Q: The target is the N-terminal domain-containing protein of the bacterial thiol:disulfide interchange protein DsbD.

Target sequence: MGRALALLAGCLLLSPTANADLADLLGDRPTILSPQQAFAPQLVAGADGRLQVQFRIAPGHYLYRDRLQLTDATGAPLQAELPPGDVYDDPEFGRVAVLRGDQNIHLPVPARPGAAIGLRYQGCAQDRLCYAPVSVQLQLPE

Starting antibody Fv: VH: QITLKESGPTLVKPTQTLTLTCTFSGFSLSTTRFEVSWIRQPPGKALEWLALIVLSGDKFNNPSLKSRLTVTKDTSKNQVVLTMTNMDPVDTATYYCARLKWDGSFAYWGQGTLVTVSS VL: DIQMTQSPSSLSTSVGDRVTITCRASQGIPRVLAWYQQKPGKAPKLLIYEASSLESGVASRFSGSGSGTDFTFTISSLQPEDVATYFCQQIDWSFSTFGQGTKLEIK

Backbone model:
């Protein structure tokens, strides 16, 4: 760290070279995942013949449980039984339920070829950043 | 009351580096959810998003300007700093800082500062 | 790269009229779309967020709707104080793009 600290020794000498975050310059931070990489939603057919939305939530990431929205092909809301999640004290929303790790969301919709749903979700990389909400259309293969 | 204020030079010569500071009041940059963008608007033209910095220090730059932009923060001074290299007359614009809502929209804006780039 | 095309570019109409402004995205976007009002010499003011939610303190004559690629902003009954330029904004997780704006005037 002598380079960065040496560059911080004088105000004039620090201005052009101290603009960058030292950890960023040294490559210490893990790559910021896109929401698709961090949450990886997929639509699958469950063993009961009904649709499921699967999330593969990357380590250090979480979804807001109660900000999940699922819609059918016409845009009408679907009623899903969500996992209870964990209580988290969110600086923006207060005490909320969050989902971590692999999650399956069961839907009251038959899993027919080409079945499609709308999904809106929002989550964060814990202690790093929160993503804006994402809306996607998910579809089973024909 | 939450406020944002842009400060810095109003006249810059071509090829020079622009440094603008956004100073916040009514809250501390030490909160875990604090997201600030820089946005510019050439006279009579559309808004152009420049960059986002979050509390952790992670940053996202407009890809068309990525090599020219640096955004940093100083939590002890409640400041976010934009540096833009190699200024050109087409960069003449009003520069704003703005704070994001949870959905990525901008509910809080500074008043803006006009930066003119000319010889 | 998502581009936002806003129409019309300008509009002149009468007090009390219904005003409709549209934004079209170059590819499908979520309902993360916002609408702003900007008066000369001032910063934009947020009116609508998440395509259809009214920001606190904003008059109920303003509304938004749409999804996918097509979004609509409506003033149900134009008032004199609504003379301004209106912009849409799309948000793609960490990146924002603004529409070109619609200048609204009263005849």
């Amino acid at each position: 760290m002598g380079r960065a600290l040496a560059l911080l020794a004088g105000c004039l000498l620090l201005s052009p070279t101290a603009n960058a975050d030292l950890a960023d310059l040294l490559g210490d931070r893990p790559t910021i995942l896109s929401p698709q990489q961090a949450f990886a939603p997929q639509l699958v057919a469950g063993a009961d013949g009904r649709l499921q939305v699967q999330f593969r939530i990357a380590p250090g990431h979480y979804l807001y449980r109660d900000r999940l929205q699922l819609t059918d092909a016409t845009g009408a809301p679907l009623q899903a039984e969500l996992p209870p999640g964990d209580v988290y004290d969110d600086p923006e929303f207060g005490r909320v339920a969050v989902l971590r790790g692999d999650q399956n969301i069961h839907l009251p919709v038959p899993a027919r070829p080409g079945a499609a749903i709308g999904l809106r979700y929002q989550g964060c990389a814990q202690d790093r950043l929160c993503y804006a909400p994402v809306s996607v259309q998910l579809q089973l293969p024909e | 009351q939450i406020t944002l204020k842009e400060s810095g030079p109003t006249l810059v010569k071509p090829t020079q580096t622009l440094t603008l500071t956004c100073t916040f009041s009514g809250f501390s940059l030490s909160t875990t959810r604090f997201e600030v963008s820089w946005i510019r608007q050439p006279p009579g033209k559309a808004l152009e998003w420049l960059a986002l910095i979050v509390l952790s220090g992670d940053k996202f730059n407009n890809p068309s300007l990525k090599s020219r932009l640096t955004v940093t923060k100083d939590t002890s001074k409640n400041q976010v700093v934009l540096t833009m290299t190699n200024m050109d007359p087409v960069d003449t614009a009003t520069y704003y800082c703005a704070r994001l809502k949870w959905d990525g929209s901008f509910a809080y804006w500074g008043q803006g500062t006009l930066v003119t780039v000319s010889s | 790269d998502i581009q936002m095309t806003q129409s019309p570019s300008s509009l002149s109409t009468s007090v009390g009229d219904r005003v409709t402004i549209t934004c079209r995205a170059s590819q499908g976007i979520p309902r993360v779309l916002a609408w702003y009002q900007q008066k000369p010499g001032k910063a934009p003011k947020l009116l609508i967020y998440e395509a259809s939610s009214l920001e606190s303190g904003v008059a109920s004559r303003f509304s938004g709707s749409g999804s996918g690629t097509d979004f609509t902003f409506t003033i149900s009954s134009l008032q004199p104080e609504d003379v301004a330029t209106y912009f849409c904004q799309q948000i793609d997780w960490s990146f924002s793009t603004f529409g070109q704006g619609t200048k609204l005037e009263i005849k």

A: All structures and binding effects here are predicted by computation, and none is measured.

Q: Numbering each chain sequentially, what does heavy-chain W102F in CDR-H3 do?

A: The predicted effect is neutral, so the parent, the best design so far, stays. Like tryptophan, phenylalanine rests against target E92 and F93, and its backbone hydrogen-bonds to Q122. It trades packing against target R67 and Q122 for Y64 and C130. Heavy-chain R33 and E35 also gain hydrogen bonds, to target Y64 and the C130 backbone respectively. A smaller aromatic ring seems sufficient.

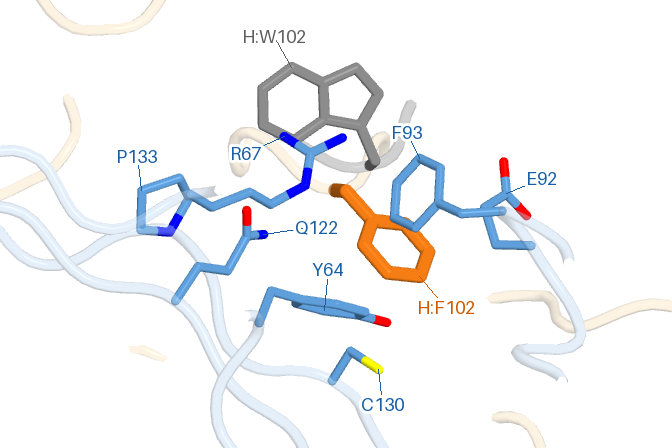
Heavy-chain W102F, with the old side chain gray, the new one orange, and target residues including Y64, E92 and F93 blue. The close-ups each come from a single predicted structure, whose polar contacts are dashed; only those that persist from model to model count as bonds in the text.

Q: What about heavy-chain S56D in CDR-H2?

A: The calculation strongly disfavors it. Serine lies against target R128 and hydrogen-bonds to that residue's backbone, while its own backbone bonds to target R29. The mutant has no reliable placement. Despite the nearby arginines, a carboxylate may be unwelcome so close to the target's backbone.

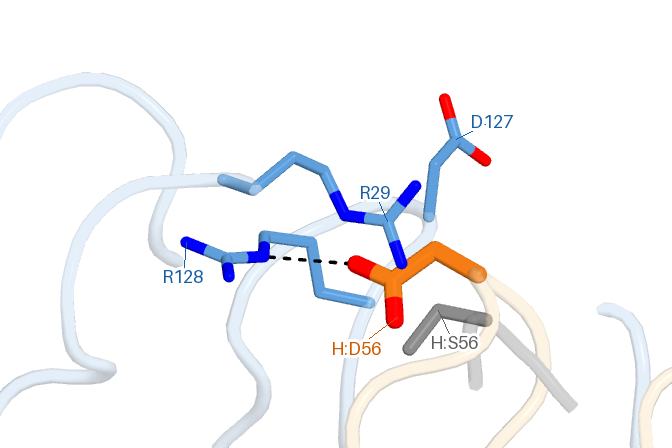
Heavy-chain S56D with target R29, D127 and R128.

Q: And heavy-chain D58W, in the same loop?

A: Its predicted effect is strongly negative. Aspartate forms salt bridges with target R29 and R128 and touches I32. No dependable complex emerges with tryptophan, which probably suffers from both the lost charge and the added bulk.

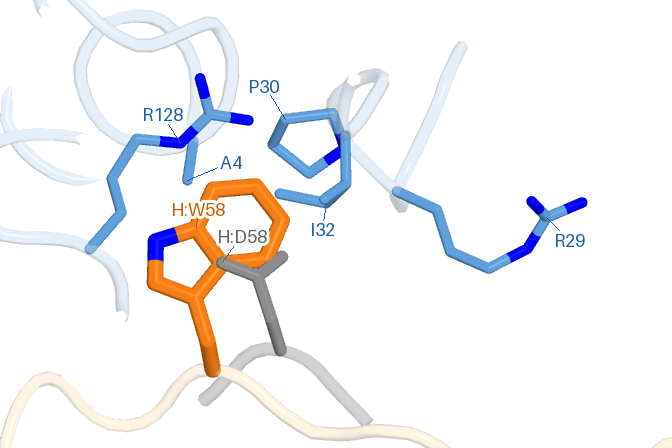
Heavy-chain D58W with target R29, I32 and R128.

Q: How does heavy-chain V54M fare, also in CDR-H2?

A: It is heavily disfavored by the calculation. Valine sits against target L129, whereas the mutant cannot be placed with confidence. Methionine is hydrophobic too, so that property alone appears insufficient here.

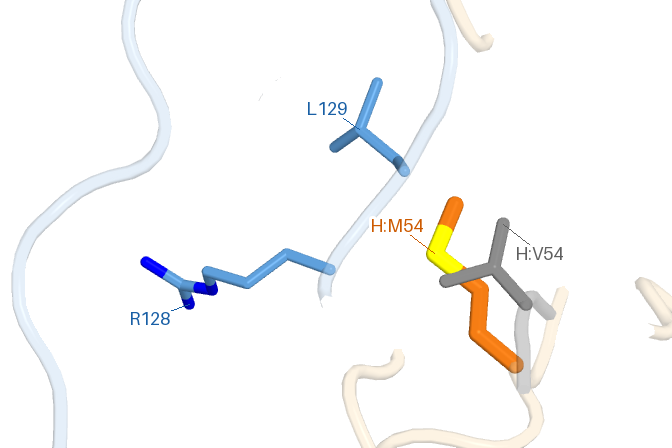
Heavy-chain V54M beside target R128 and L129.

Q: What happens with light-chain E50Y in CDR-L2?

A: The predicted effect is large and negative. Glutamate makes a salt bridge with target R120, which neutral tyrosine cannot supply. That loss is a plausible cause, though the mutant's binding geometry is uncertain.

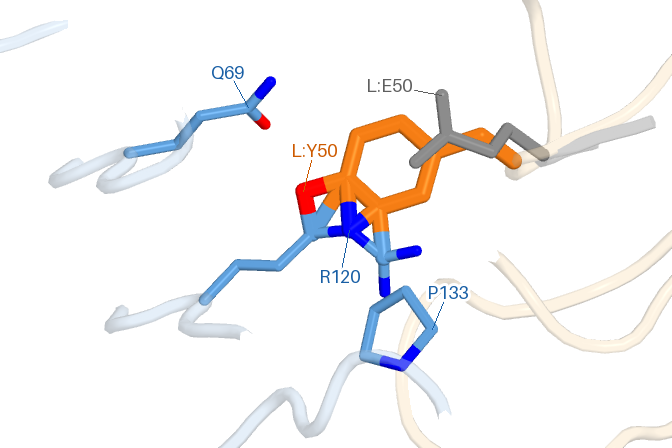
Light-chain E50Y with target Q69, R120 and P133.

Q: What does heavy-chain V54Y do?

A: The calculation favors it, and this mutant becomes the parent. Tyrosine leans on target L129 just as valine does, so the contacts alone do not explain the gain. Perhaps a flat, rigid ring covers the leucine better than small valine or flexible methionine.

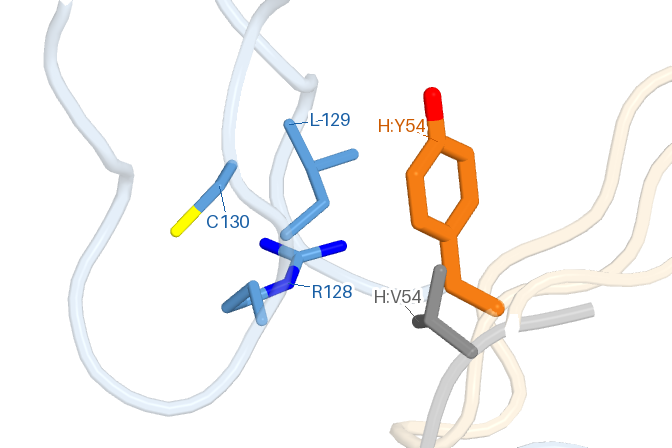
Heavy-chain V54Y with target R128, L129 and C130.

Q: And light-chain V32D in CDR-L1?

A: The predicted effect is positive, and the mutation is carried forward. Valine's contact with target P133 gives way to a salt bridge with R120. That arginine also pairs with light-chain E50, and a second acidic partner appears to be worth more than the small hydrophobic contact.

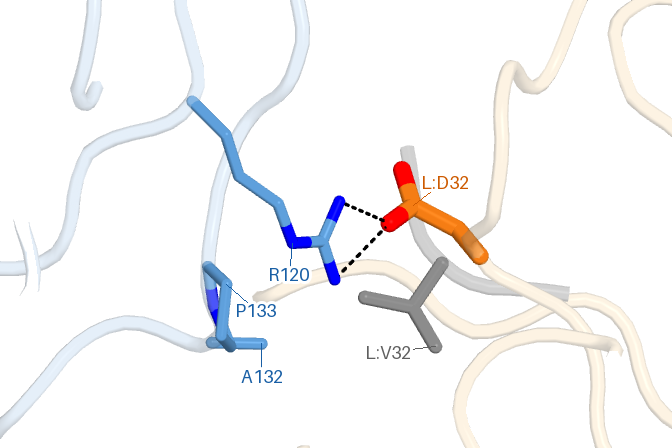
Light-chain V32D with target R120, A132 and P133.

Q: How about heavy-chain L55W in CDR-H2?

A: This mutant is favored by the calculation and takes over as parent. Leucine has no consistent contact with the target, while tryptophan reaches across target R128, L129 and C130. Its broad ring probably helps by burying more surface. Heavy-chain R33 also picks up a hydrogen bond to target Y62.

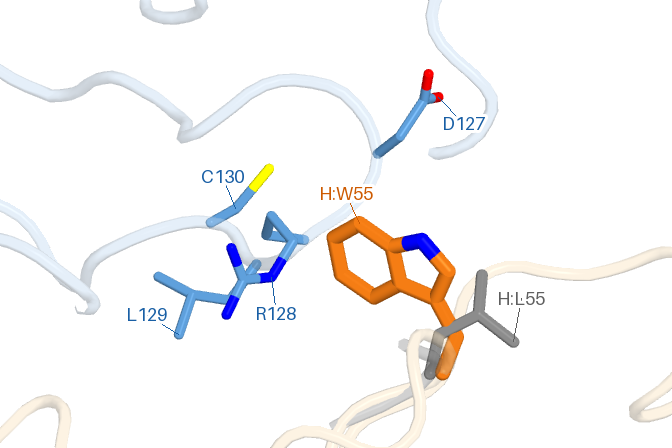
Heavy-chain L55W alongside target R128, L129 and C130.

Q: What comes of heavy-chain W102N?

A: A negative predicted effect, so tryptophan stays. In this parent it packs against target R67, F93 and P133. Asparagine loses that packing and keeps only the hydrogen bond from its backbone to target Q122. Since phenylalanine is tolerated in the starting design, the position seems to need a sizeable nonpolar face.

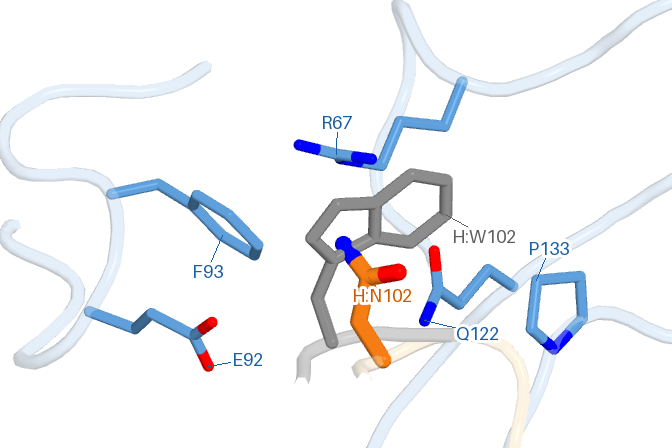
Heavy-chain W102N with target R67, F93, Q122 and P133.

Q: And heavy-chain S56Q?

A: The calculation shows essentially no preference, and the parent keeps serine. Glutamine gives up the hydrogen bond to the target R128 backbone, but touches D127 as well as R128 and bonds to R29 through its own backbone. Meanwhile, target L129 gains contact with heavy-chain D58 and loses it with heavy-chain F60. These exchanges may cancel. Tolerance of the larger glutamine suggests that aspartate's problem is charge more than size.

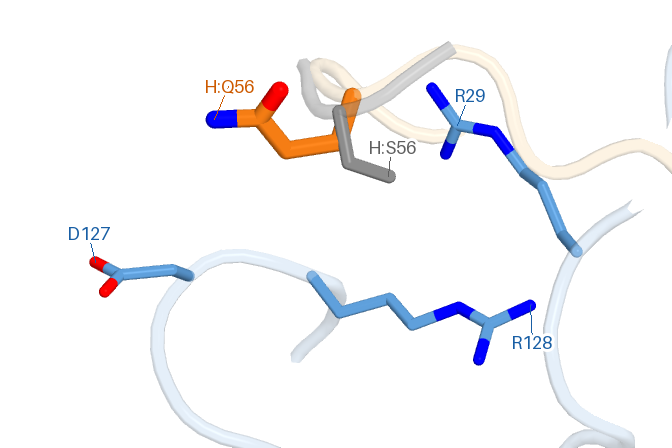
Heavy-chain S56Q near target R29, D127 and R128.

Q: What is the effect of heavy-chain R33F in CDR-H1?

A: It is predicted to be strongly negative. Arginine hydrogen-bonds to target Y62 and Y64, forms a salt bridge with D90 and rests on P91. Phenylalanine can make none of those polar bonds, which may be why the mutant finds no convincing fit.

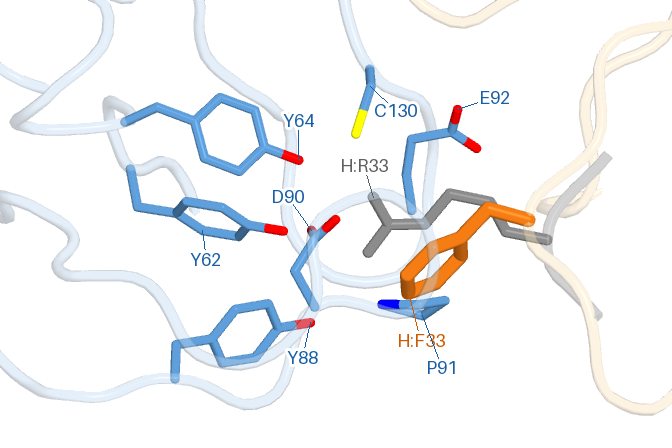
Heavy-chain R33F laid onto the parent's pose, with target Y62, Y64, D90 and P91.

Q: What about heavy-chain Y54Q together with light-chain E50Y?

A: The pair is sharply disfavored by the calculation, and neither is kept. It removes both the ring against target L129 and a salt bridge to target R120, leaving no trustworthy model of the complex. Light-chain E50Y is strongly disfavored alone in the starting design, so the glutamine's own contribution is unknown.

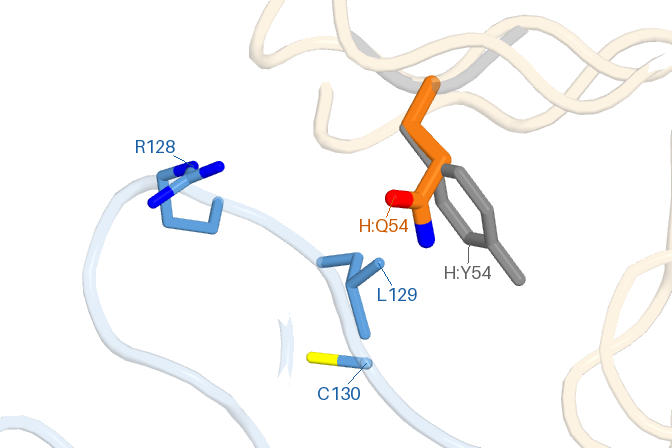
Heavy-chain Y54Q laid onto the parent's pose, with target R128, L129 and C130.

Q: And heavy-chain E35R in CDR-H1 with light-chain P30Q in CDR-L1?

A: Together they have a positive predicted effect, giving a new parent. Heavy-chain E35 only grazes target C130, whereas arginine there forms a salt bridge with target E92. Light-chain position 30 contacts target S135 as either proline or glutamine. The salt bridge is the more visible change, but neither mutation appears alone, so the credit cannot be divided.

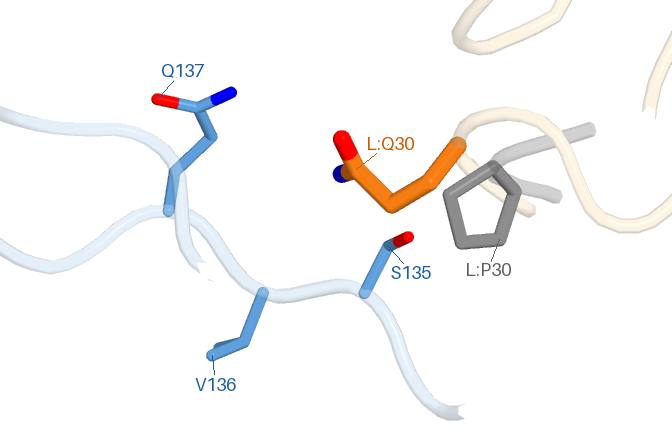
Light-chain P30Q with target S135, V136 and Q137.

Q: How does heavy-chain R33G turn out?

A: The calculation disfavors it, and arginine stays. In this parent, arginine hydrogen-bonds to target Y62 and Y88, pairs with D90 and packs against P91 and C130. Glycine offers only a backbone-to-backbone hydrogen bond with target P91. Heavy-chain W55 and W102 gain contacts with target P91 and E92 respectively, apparently too little to compensate. Both replacements at this position point to the value of arginine's polar network.

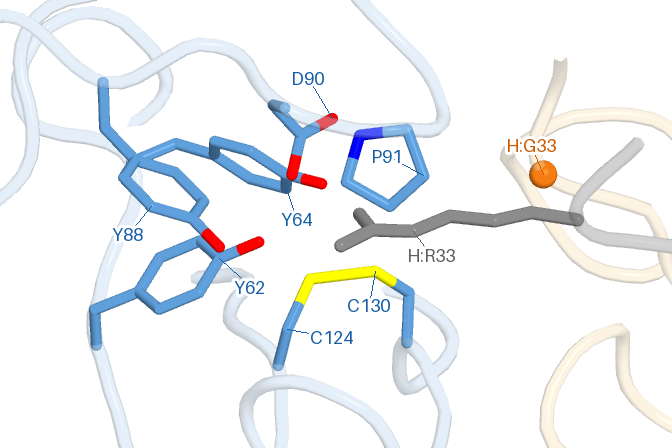
Heavy-chain R33G with target Y62, Y88, D90, P91 and C130.

Q: Which design is best overall?

A: The one carrying heavy-chain E35R, V54Y and L55W with light-chain P30Q and V32D. The calculation strongly favors it over the start, and its interface is predicted with confidence.

Its sequence is: VH: QITLKESGPTLVKPTQTLTLTCTFSGFSLSTTRFRVSWIRQPPGKALEWLALIYWSGDKFNNPSLKSRLTVTKDTSKNQVVLTMTNMDPVDTATYYCARLKWDGSFAYWGQGTLVTVSS VL: DIQMTQSPSSLSTSVGDRVTITCRASQGIQRDLAWYQQKPGKAPKLLIYEASSLESGVASRFSGSGSGTDFTFTISSLQPEDVATYFCQQIDWSFSTFGQGTKLEIK

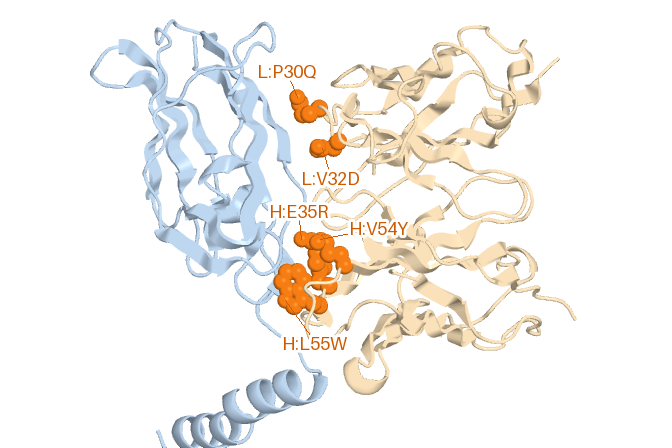
The whole final complex, with the target pale blue, the antibody pale orange and the side chains that differ from the start as orange spheres.

Q: What does this target want from a binder?

A: The predictions favor matching its charges patch by patch. Acidic side chains suit heavy-chain 58, facing target R29 and R128, and light-chain 32 and 50, facing target R120. Arginine suits heavy-chain 33, where it engages target D90 and nearby tyrosines. Heavy-chain R35, facing target E92, is supported only in combination with light-chain Q30.

They also favor aromatic packing: heavy-chain Y54 on target L129, heavy-chain W55 across target R128 to C130, and tryptophan or phenylalanine at heavy-chain 102 against target F93. Heavy-chain 56 accepts neutral, polar serine or glutamine. Heavy-chain F60 and light-chain W93 add packing around target L129, though no mutant tests them.

The predictions argue against replacing the salt-bridging heavy-chain R33, heavy-chain D58 or light-chain E50 with aromatics. In the heavy chain, they also disfavor glycine at 33, methionine at 54, aspartate at 56 and asparagine at 102.